Substitutions in a nanobody designed against a DUF35 domain-containing protein

The target is a DUF35 domain-containing protein from Ramlibacter henchirensis.

Target sequence: MQQPTPPKASVARVDAGAPQRPAYACSHCQACGFNNFPPADVCPKCWSEKAELQDLSSQGVLYSYTTIGSADALQYVGYVDLPENVRVFGLLNTKQAPVCGVPVTLSAVRAPGSGPCFVFDLTARQGA

Starting nanobody, numbered sequentially along the chain: EVQLVESGGGLVQAGGSLRLSCVASGISFSSFFMAWYRQPPGNERDWVATIKLDQTYYADSVKGRFTVSRDNAKNTLYLQMNSLEPEDTATYYCWDFLRDIWGQGTLVTVSS

Modelled complex:
Amino acid sequence: MQQPTPPKASVARVDAGAPQRPAYACSHCQACGFNNFPPADVCPKCWSEKAELQDLSSQGVLYSYTTIGSADALQYVGYVDLPENVRVFGLLNTKQAPVCGVPVTLSAVRAPGSGPCFVFDLTARQGA
Amino acid sequence: EVQLVESGGGLVQAGGSLRLSCVASGISFSSFFMAWYRQPPGNERDWVATIKLDQTYYADSVKGRFTVSRDNAKNTLYLQMNSLEPEDTATYYCWDFLRDIWGQGTLVTVSS
Repeated sequence: MQQPTPPKASVARVDAGAPQRPAYACSHCQACGFNNFPPADVCPKCWSEKAELQDLSSQGVLYSYTTIGSADALQYVGYVDLPENVRVFGLLNTKQAPVCGVPVTLSAVRAPGSGPCFVFDLTARQGA
Repeated sequence: EVQLVESGGGLVQAGGSLRLSCVASGISFSSFFMAWYRQPPGNERDWVATIKLDQTYYADSVKGRFTVSRDNAKNTLYLQMNSLEPEDTATYYCWDFLRDIWGQGTLVTVSS
């Protein structure tokens, strides 16, 4: 059962009571500061083994999207750029095509299944 | 304490121009992700523009008329608004993605 992530400014984490949900976190290299998503034990930039998990910002910018599914059940999926300089793939919770560059907010983290684990809402309307 | 303060709003005739500023106090911009929103009277906040590092993005309703930019040395985000229309009347807010903080807003009124 998917648990919604918190709606506040803090980075959302996978709840402990929801088995097998992925972490919404990057690995932050303590040696060079590089952030890697998904988290890695060894920094791909400097090869340090001193990486620690760092929660990701719930707010990001839509980089690109596409559709999946059948004509009567289309879903939008895409890549979201985060302030931590990582890119996350997720479901875009919208009924109409979003505009690249629009702010999005993490609204849920789901267990692996038939679709993306991370769900993003549009932070506000996409201008009139 | 970290604050965002918008300024530059006012009354302007349709077809005119204004330049809004958003100054961060208490800290420097640590994120390259900032946005402008606006809230027309009696309506929800609408996205206007995003600046992400060197990339800028605009809502369709303002493309070609509005330009977002920043001056990191002055810790200031700008919104240059040209060819203003009465539909641009709103309170304009700047927003910092990383800290999820908003300014108090600056009112822009565009008269016909």

All structures and binding effects described here are computational predictions, with no experimental measurement behind them.

The Phe33Ser mutant is expected to be a weaker binder than the starting design. In CDR1 of the nanobody, Phe33 rests against target residues Val61, Asp81, Leu82 and Pro83, whereas serine only grazes Val61. The neighboring Phe32 moves onto part of this surface, but apparently does not make up for the missing hydrophobic side chain. Phe33 is retained.

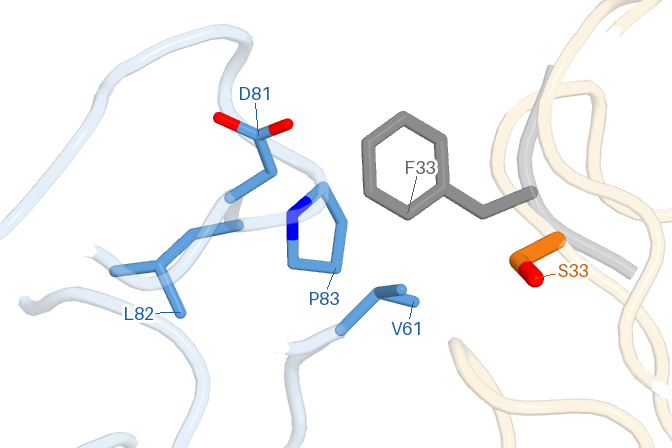
Phe33Ser near target residues Val61, Asp81, Leu82 and Pro83, with the old side chain in gray, the new one in orange and the target in blue. These views use one predicted model apiece and draw its polar contacts as dashes; a bond that most other predictions lack is treated as absent in the text.

Asp100Glu, in CDR3, comes out ahead in the prediction and becomes the best design so far. Aspartate makes marginal contact with the target's Gln59, and the longer glutamate brushes both Ser58 and Gln59, which explains little. The benefit may arise elsewhere, since framework residue Tyr37 gains packing and a hydrogen bond with the target's Gln126, and binder Phe33 now reaches Gly60.

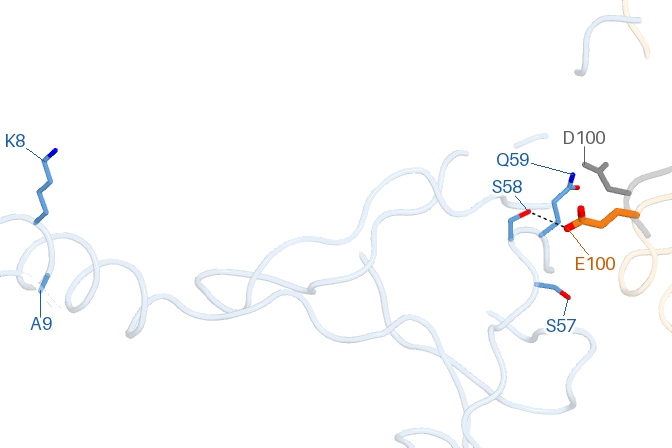
Asp100Glu with target residues Ser57, Ser58 and Gln59.

Thr50Ile, in CDR2, is strongly disfavored by the calculation. Threonine both packs against the target's Val61 and hydrogen bonds to the backbone of Gly101, a strand residue. Isoleucine keeps the Val61 contact and adds Pro103, but has no hydroxyl to offer the backbone. Binder Tyr37 also loses its hydrogen bonds to the target's Thr123 and Gln126. Extra nonpolar contact seems a poor exchange for these polar interactions, and Thr50 stays.

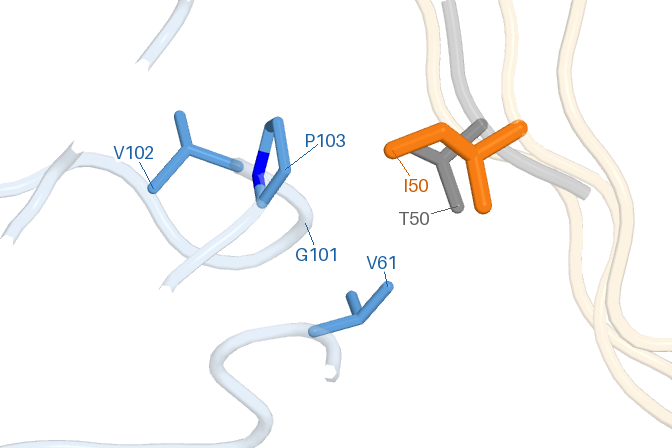
Thr50Ile with target residues Val61, Gly101, Val102 and Pro103.

With Trp95Met, at the base of CDR3, predicted affinity is about unchanged. Tryptophan lies against the target's Gln59, which methionine hardly reaches. Binder Tyr37 again loses its two hydrogen bonds, while framework residues Arg45 and Trp47 gain backbone hydrogen bonds to the target's Arg125. These changes may offset one another, and the large ring appears dispensable. The substitution is not carried forward.

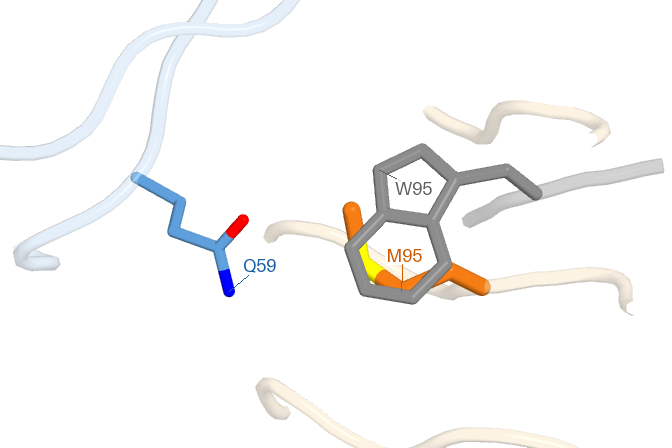
Trp95Met with target residue Gln59.

Glu100Tyr is expected to reduce affinity relative to the best design so far. Where glutamate touches the target only lightly, tyrosine packs against Ser57 and hydrogen bonds to the backbone of Ser58. At the same time, binder Phe97 loses contact with the target's Pro83. A bulky ring at this polar edge may disturb the seating of CDR3, although the contacts alone do not settle the cause. Glu100 is kept.

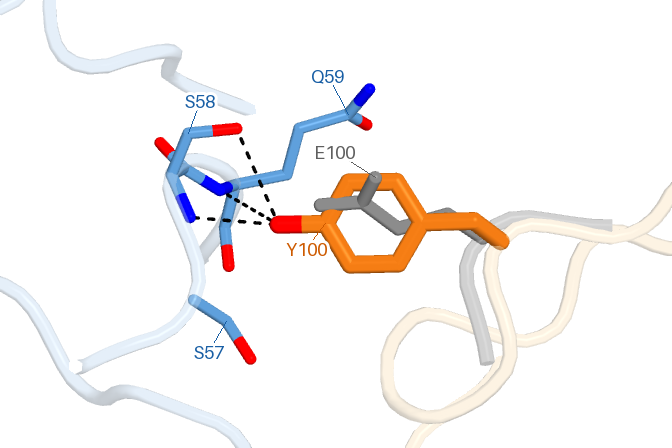
Glu100Tyr with target residues Ser57, Ser58 and Gln59.

The Phe33Leu mutant is expected to be a stronger binder and takes over as the best design so far. Phenylalanine spreads across target residues Gly60, Val61, Asp81, Leu82 and Pro83, while leucine confines itself to Val61 and Pro83, and binder Phe32 gains contact with the target's Asn85. Taken with the serine result, this suggests that the site needs a hydrophobic group of some size, and that a branched aliphatic one fits better than a ring despite touching less.

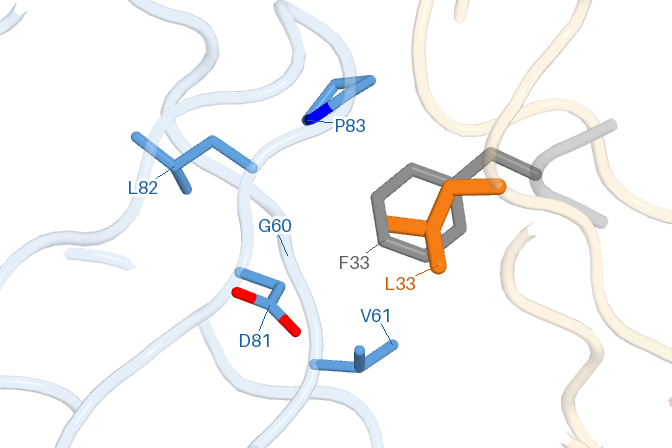
Phe33Leu with target residues Gly60, Val61, Asp81, Leu82 and Pro83.

Lys52Tyr, in CDR2, falls far behind in the prediction. Lysine forms a salt bridge with the target's Asp81, although it also lies near the like charge of Arg87. Tyrosine still packs against Asp81, but directs its hydrogen bond to Asn85, and binder Tyr37 and Arg45 lose their hydrogen bonds to the target's Gln126. Covering the Asp81 carboxylate without giving it a polar partner is a plausible cost. Lysine remains in place.

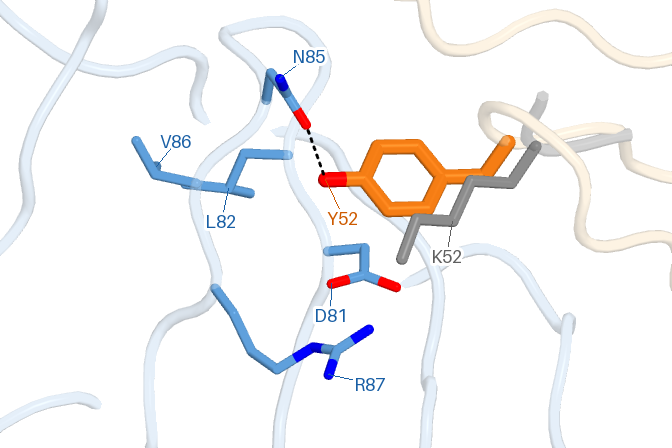
Lys52Tyr with target residues Asp81, Asn85 and Arg87.

A large drop in affinity is predicted for Tyr57Leu, also in CDR2. The tyrosine lies against target residues Cys100 and Gly101, whereas leucine contacts Val99 and Gly101. Because glycine has no side chain, it leaves the backbone accessible, and a flat ring may cover that surface better than a branched group can. Tyr57 is retained.

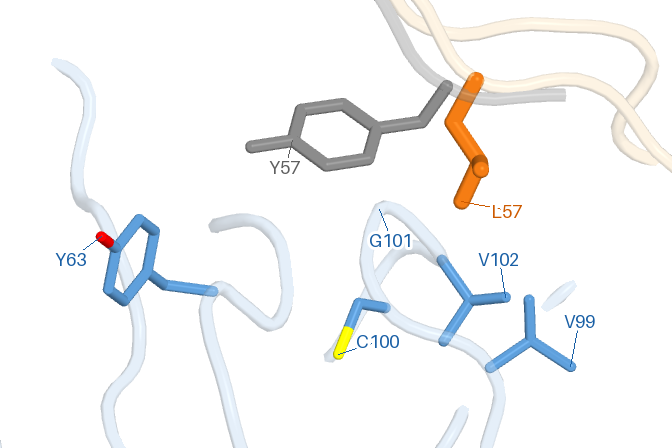
Tyr57Leu with target residues Tyr63, Val99, Cys100 and Gly101.

The calculation shows no clear preference between Phe97Tyr and the best design so far. In CDR3, Phe97 packs against target residues Gln59, Gly60, Val61, Pro83 and Pro103, and tyrosine preserves all of these contacts except Pro103. The shared aromatic ring probably does the work, with the added hydroxyl tolerated but forming no hydrogen bond to the target. Phenylalanine is kept.

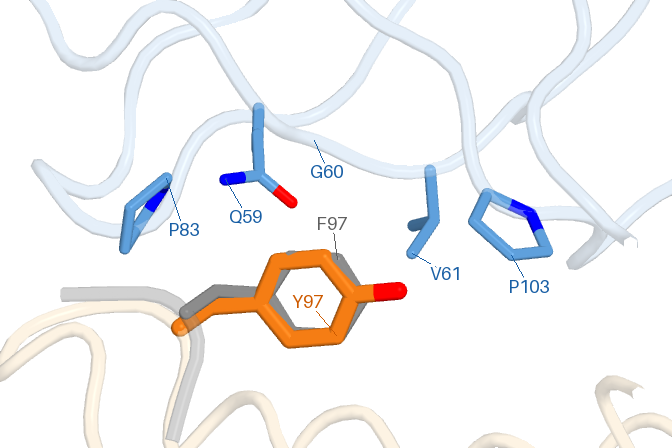
Phe97Tyr with target residues Gln59, Gly60, Val61, Pro83 and Pro103.

Phe32Tyr, in CDR1, leaves predicted binding much as it was. Either ring rests against the target's Asn85, and the hydroxyl adds no new interaction. The position appears indifferent to this small gain in polarity, and the substitution is not adopted.

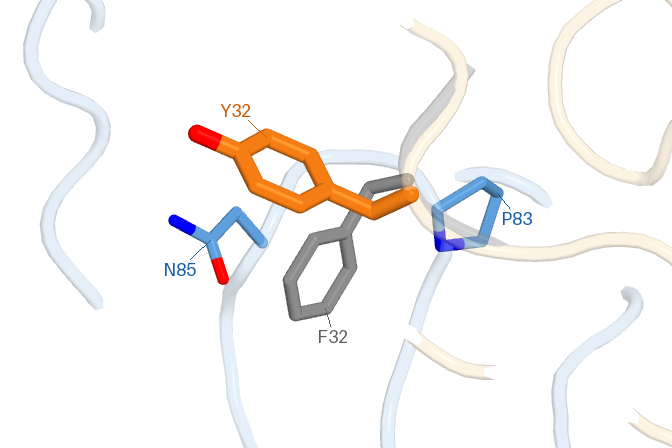
Phe32Tyr with target residues Pro83 and Asn85.

Tyr57Gln is disfavored by the calculation. Glutamine reaches the same target residues as tyrosine, Cys100 and Gly101, and binder Phe32 gains contact with Pro83, so no lost partner accounts for the result. A flexible amide may simply cover this surface less well than a broad, rigid ring. The design keeps Tyr57.

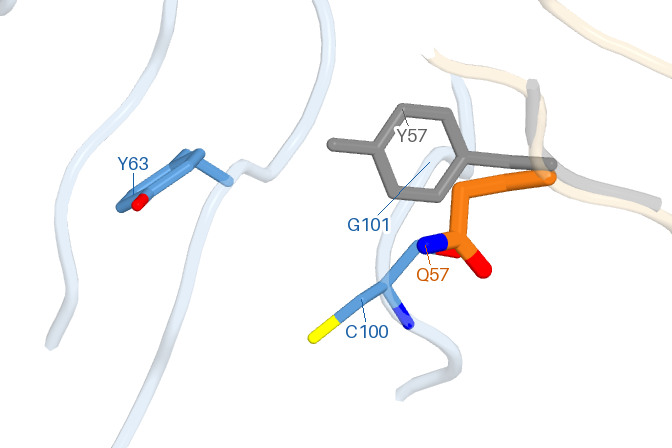
Tyr57Gln with target residues Tyr63, Cys100 and Gly101.

The double mutant Lys52Asn+Trp95His is expected to enhance affinity, and both substitutions enter the best design so far. Asn52 replaces the salt bridge to the target's Asp81 with a hydrogen bond, which keeps the carboxylate paired without placing a positive charge near Arg87. His95, like the tryptophan in the preceding design, only skims the target's Gln59. Relief of charge repulsion is a possible explanation, but the gain cannot be assigned to either substitution alone.

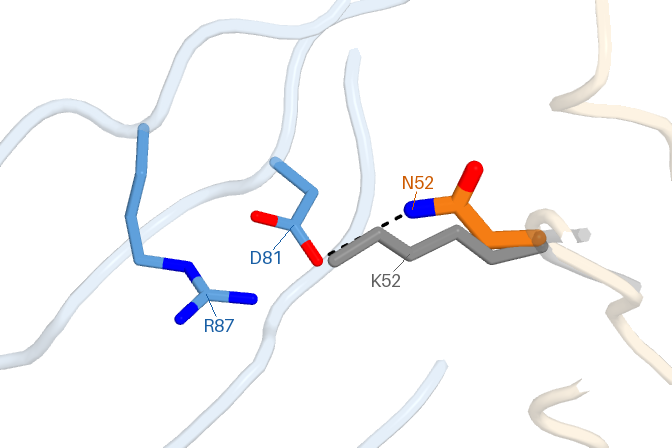
Lys52Asn, one of the paired substitutions, with target residues Asp81 and Arg87.

The Leu33Arg mutant is expected to be a much weaker binder. At this stage leucine packs against target residues Val61, Leu82 and Pro83. Arginine retains only Leu82 and hydrogen bonds to Asn85, while binder Arg45 and Trp47 lose backbone hydrogen bonds to the target's Gln126 and Ala124. As with serine, a polar side chain seems unable to replace hydrophobic cover of Val61 and Pro83, so Leu33 stays.

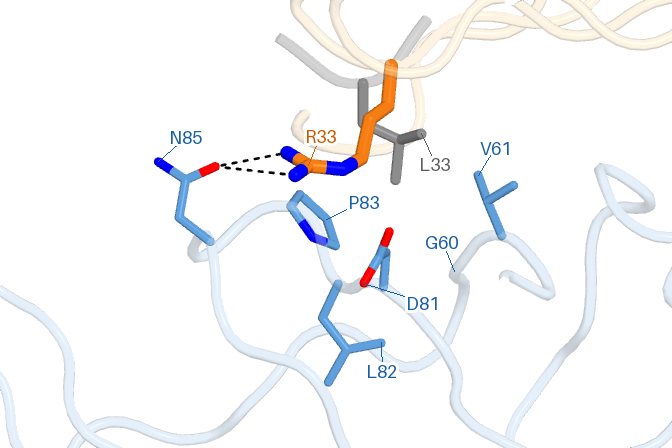
Leu33Arg with target residues Val61, Leu82, Pro83 and Asn85.

Asn52Lys+Glu100Asp, which restores two starting residues, comes out about level in the prediction. Lys52 regains the salt bridge to the target's Asp81 along with its proximity to Arg87, and Asp100 hydrogen bonds to the target's Gln59, which glutamate only brushes. The two effects may cancel, or both may be small in a design carrying Leu33 and His95. Neither asparagine nor glutamate therefore looks indispensable, but both remain in the best design so far.

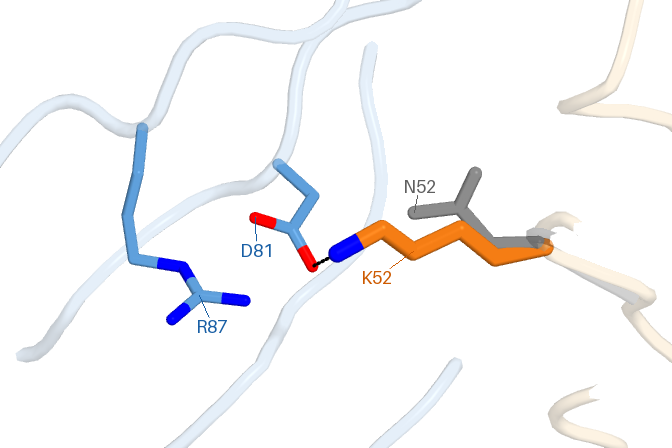
Asn52Lys, one of the paired substitutions, with target residues Asp81 and Arg87.

Tyr57Asn+Phe97Trp is heavily disfavored by the calculation. The mutant yields no reliable model of the complex, so its contacts cannot be described. It alters both the binder ring that covers the target's Cys100 and Gly101 and the one that spans Gln59 to Val61, Pro83 and Pro103. Earlier results make the loss of Tyr57 a likely contributor, and tryptophan may also be too large, but the effects cannot be separated. Neither substitution is kept.

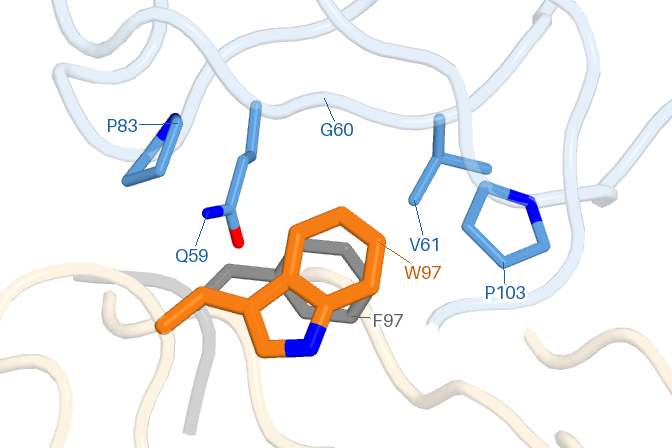
Phe97Trp, one of the paired substitutions, with target residues Gln59, Gly60, Val61, Pro83 and Pro103.

No appreciable change in affinity is expected from Glu100Gln. Glutamate lightly touches the target's Ser58 and Gln59, and glutamine only Ser58. Since the two side chains are similar in size, the negative charge appears to matter little at this peripheral position. Glu100 is left in place.

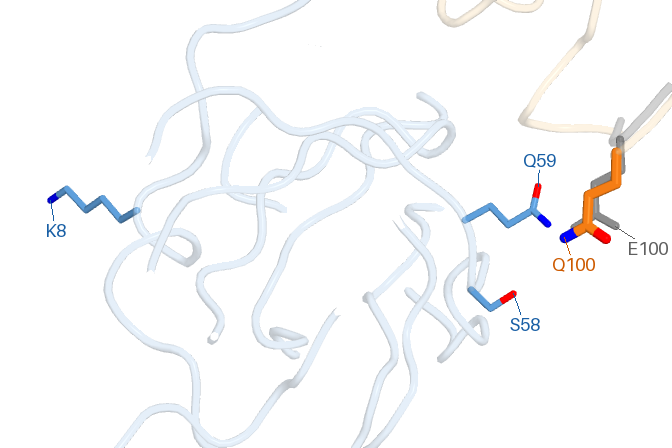
Glu100Gln with target residues Lys8, Ser58 and Gln59.

Tyr57Ser comes out behind in the prediction. Serine is too short to make more than glancing contact with the target's Cys100 and Gly101, against which tyrosine packs. Binder residues Tyr37, Glu44 and Arg45 also lose interactions with the target's Arg125 and Gln126. Small, polar and aliphatic replacements all fare worse at position 57, which points to the value of the ring, and tyrosine is retained.

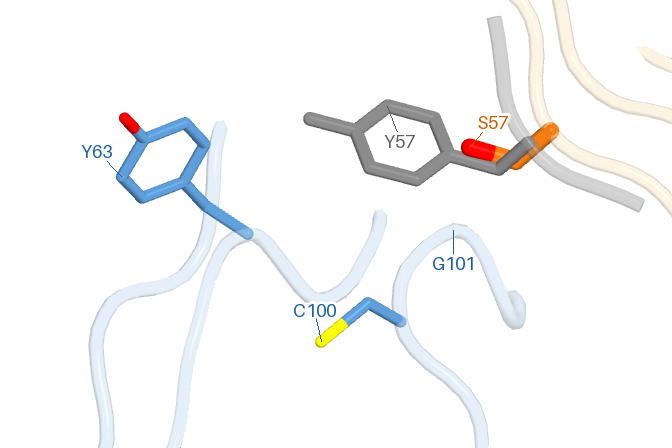
Tyr57Ser with target residues Tyr63, Cys100 and Gly101.

Asn52Leu+Arg99Asn is expected to reduce affinity sharply and is not carried forward. Leu52 gives up the hydrogen bond to the target's Asp81 and packs against Val61, Asp81, Leu82 and Pro83. The nanobody shifts on the target, with its Leu33 leaving Leu82 and Pro83 for Gln59 and Gly60. Binder position 99, in CDR3, makes no consistent contact as either arginine or asparagine. The change at position 52 is thus the likelier cause, in keeping with Lys52Tyr, although an indirect effect of Arg99Asn is not excluded.

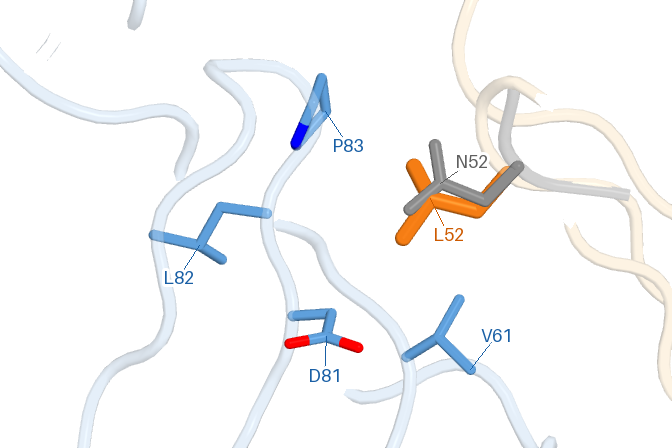
Asn52Leu with target residues Val61, Asp81, Leu82 and Pro83, with the previous binder superimposed on the new pose.

The best design overall carries Phe33Leu+Lys52Asn+Trp95His+Asp100Glu. It has a confidently modeled interface and is expected to be a much stronger binder than the starting nanobody.

Final sequence: EVQLVESGGGLVQAGGSLRLSCVASGISFSSFLMAWYRQPPGNERDWVATINLDQTYYADSVKGRFTVSRDNAKNTLYLQMNSLEPEDTATYYCHDFLREIWGQGTLVTVSS

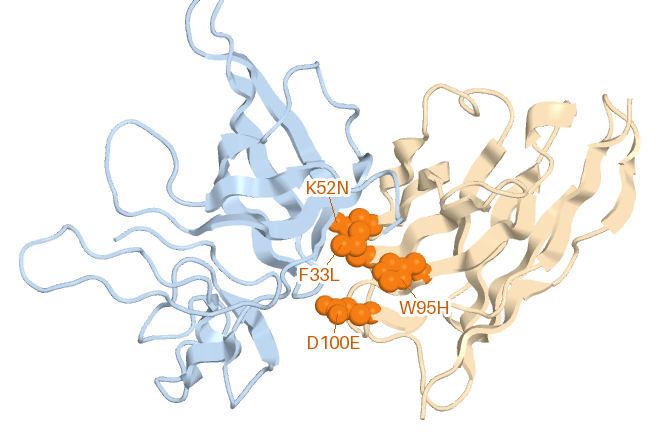
The complete final complex, with the target in pale blue, the nanobody in pale orange and side chains that differ from the start as orange spheres.

For this target, the predictions favor hydrophobic cover of the surface formed by Val61, Leu82, Pro83 and Pro103. That cover comes chiefly from binder position 33, where leucine does best, and position 97, where phenylalanine and tyrosine perform alike. Around it, the predictions favor Thr50 for its hydrogen bond to the backbone of the target's Gly101, the ring of Tyr57 over Cys100 and Gly101, and asparagine or lysine at position 52 as a polar partner for Asp81. Framework residues Tyr37 and Glu44 to Trp47 engage the target's Val99, Gly101 to Pro103 and Ala124 to Gln126, including a salt bridge from binder Asp46 to Arg125, but their importance is not tested by substitution.

Binder positions 32, 95 and 100 allow some variation, apart from tyrosine at 100. The calculations argue against small or charged polar residues at 33, loss of the hydroxyl at 50, loss of the ring at 57, and bulky side chains at 52 that leave the target's Asp81 unpaired. Added contact alone does not ensure a predicted gain, and the favored side chains are those that match the shape and polarity of the surface they meet.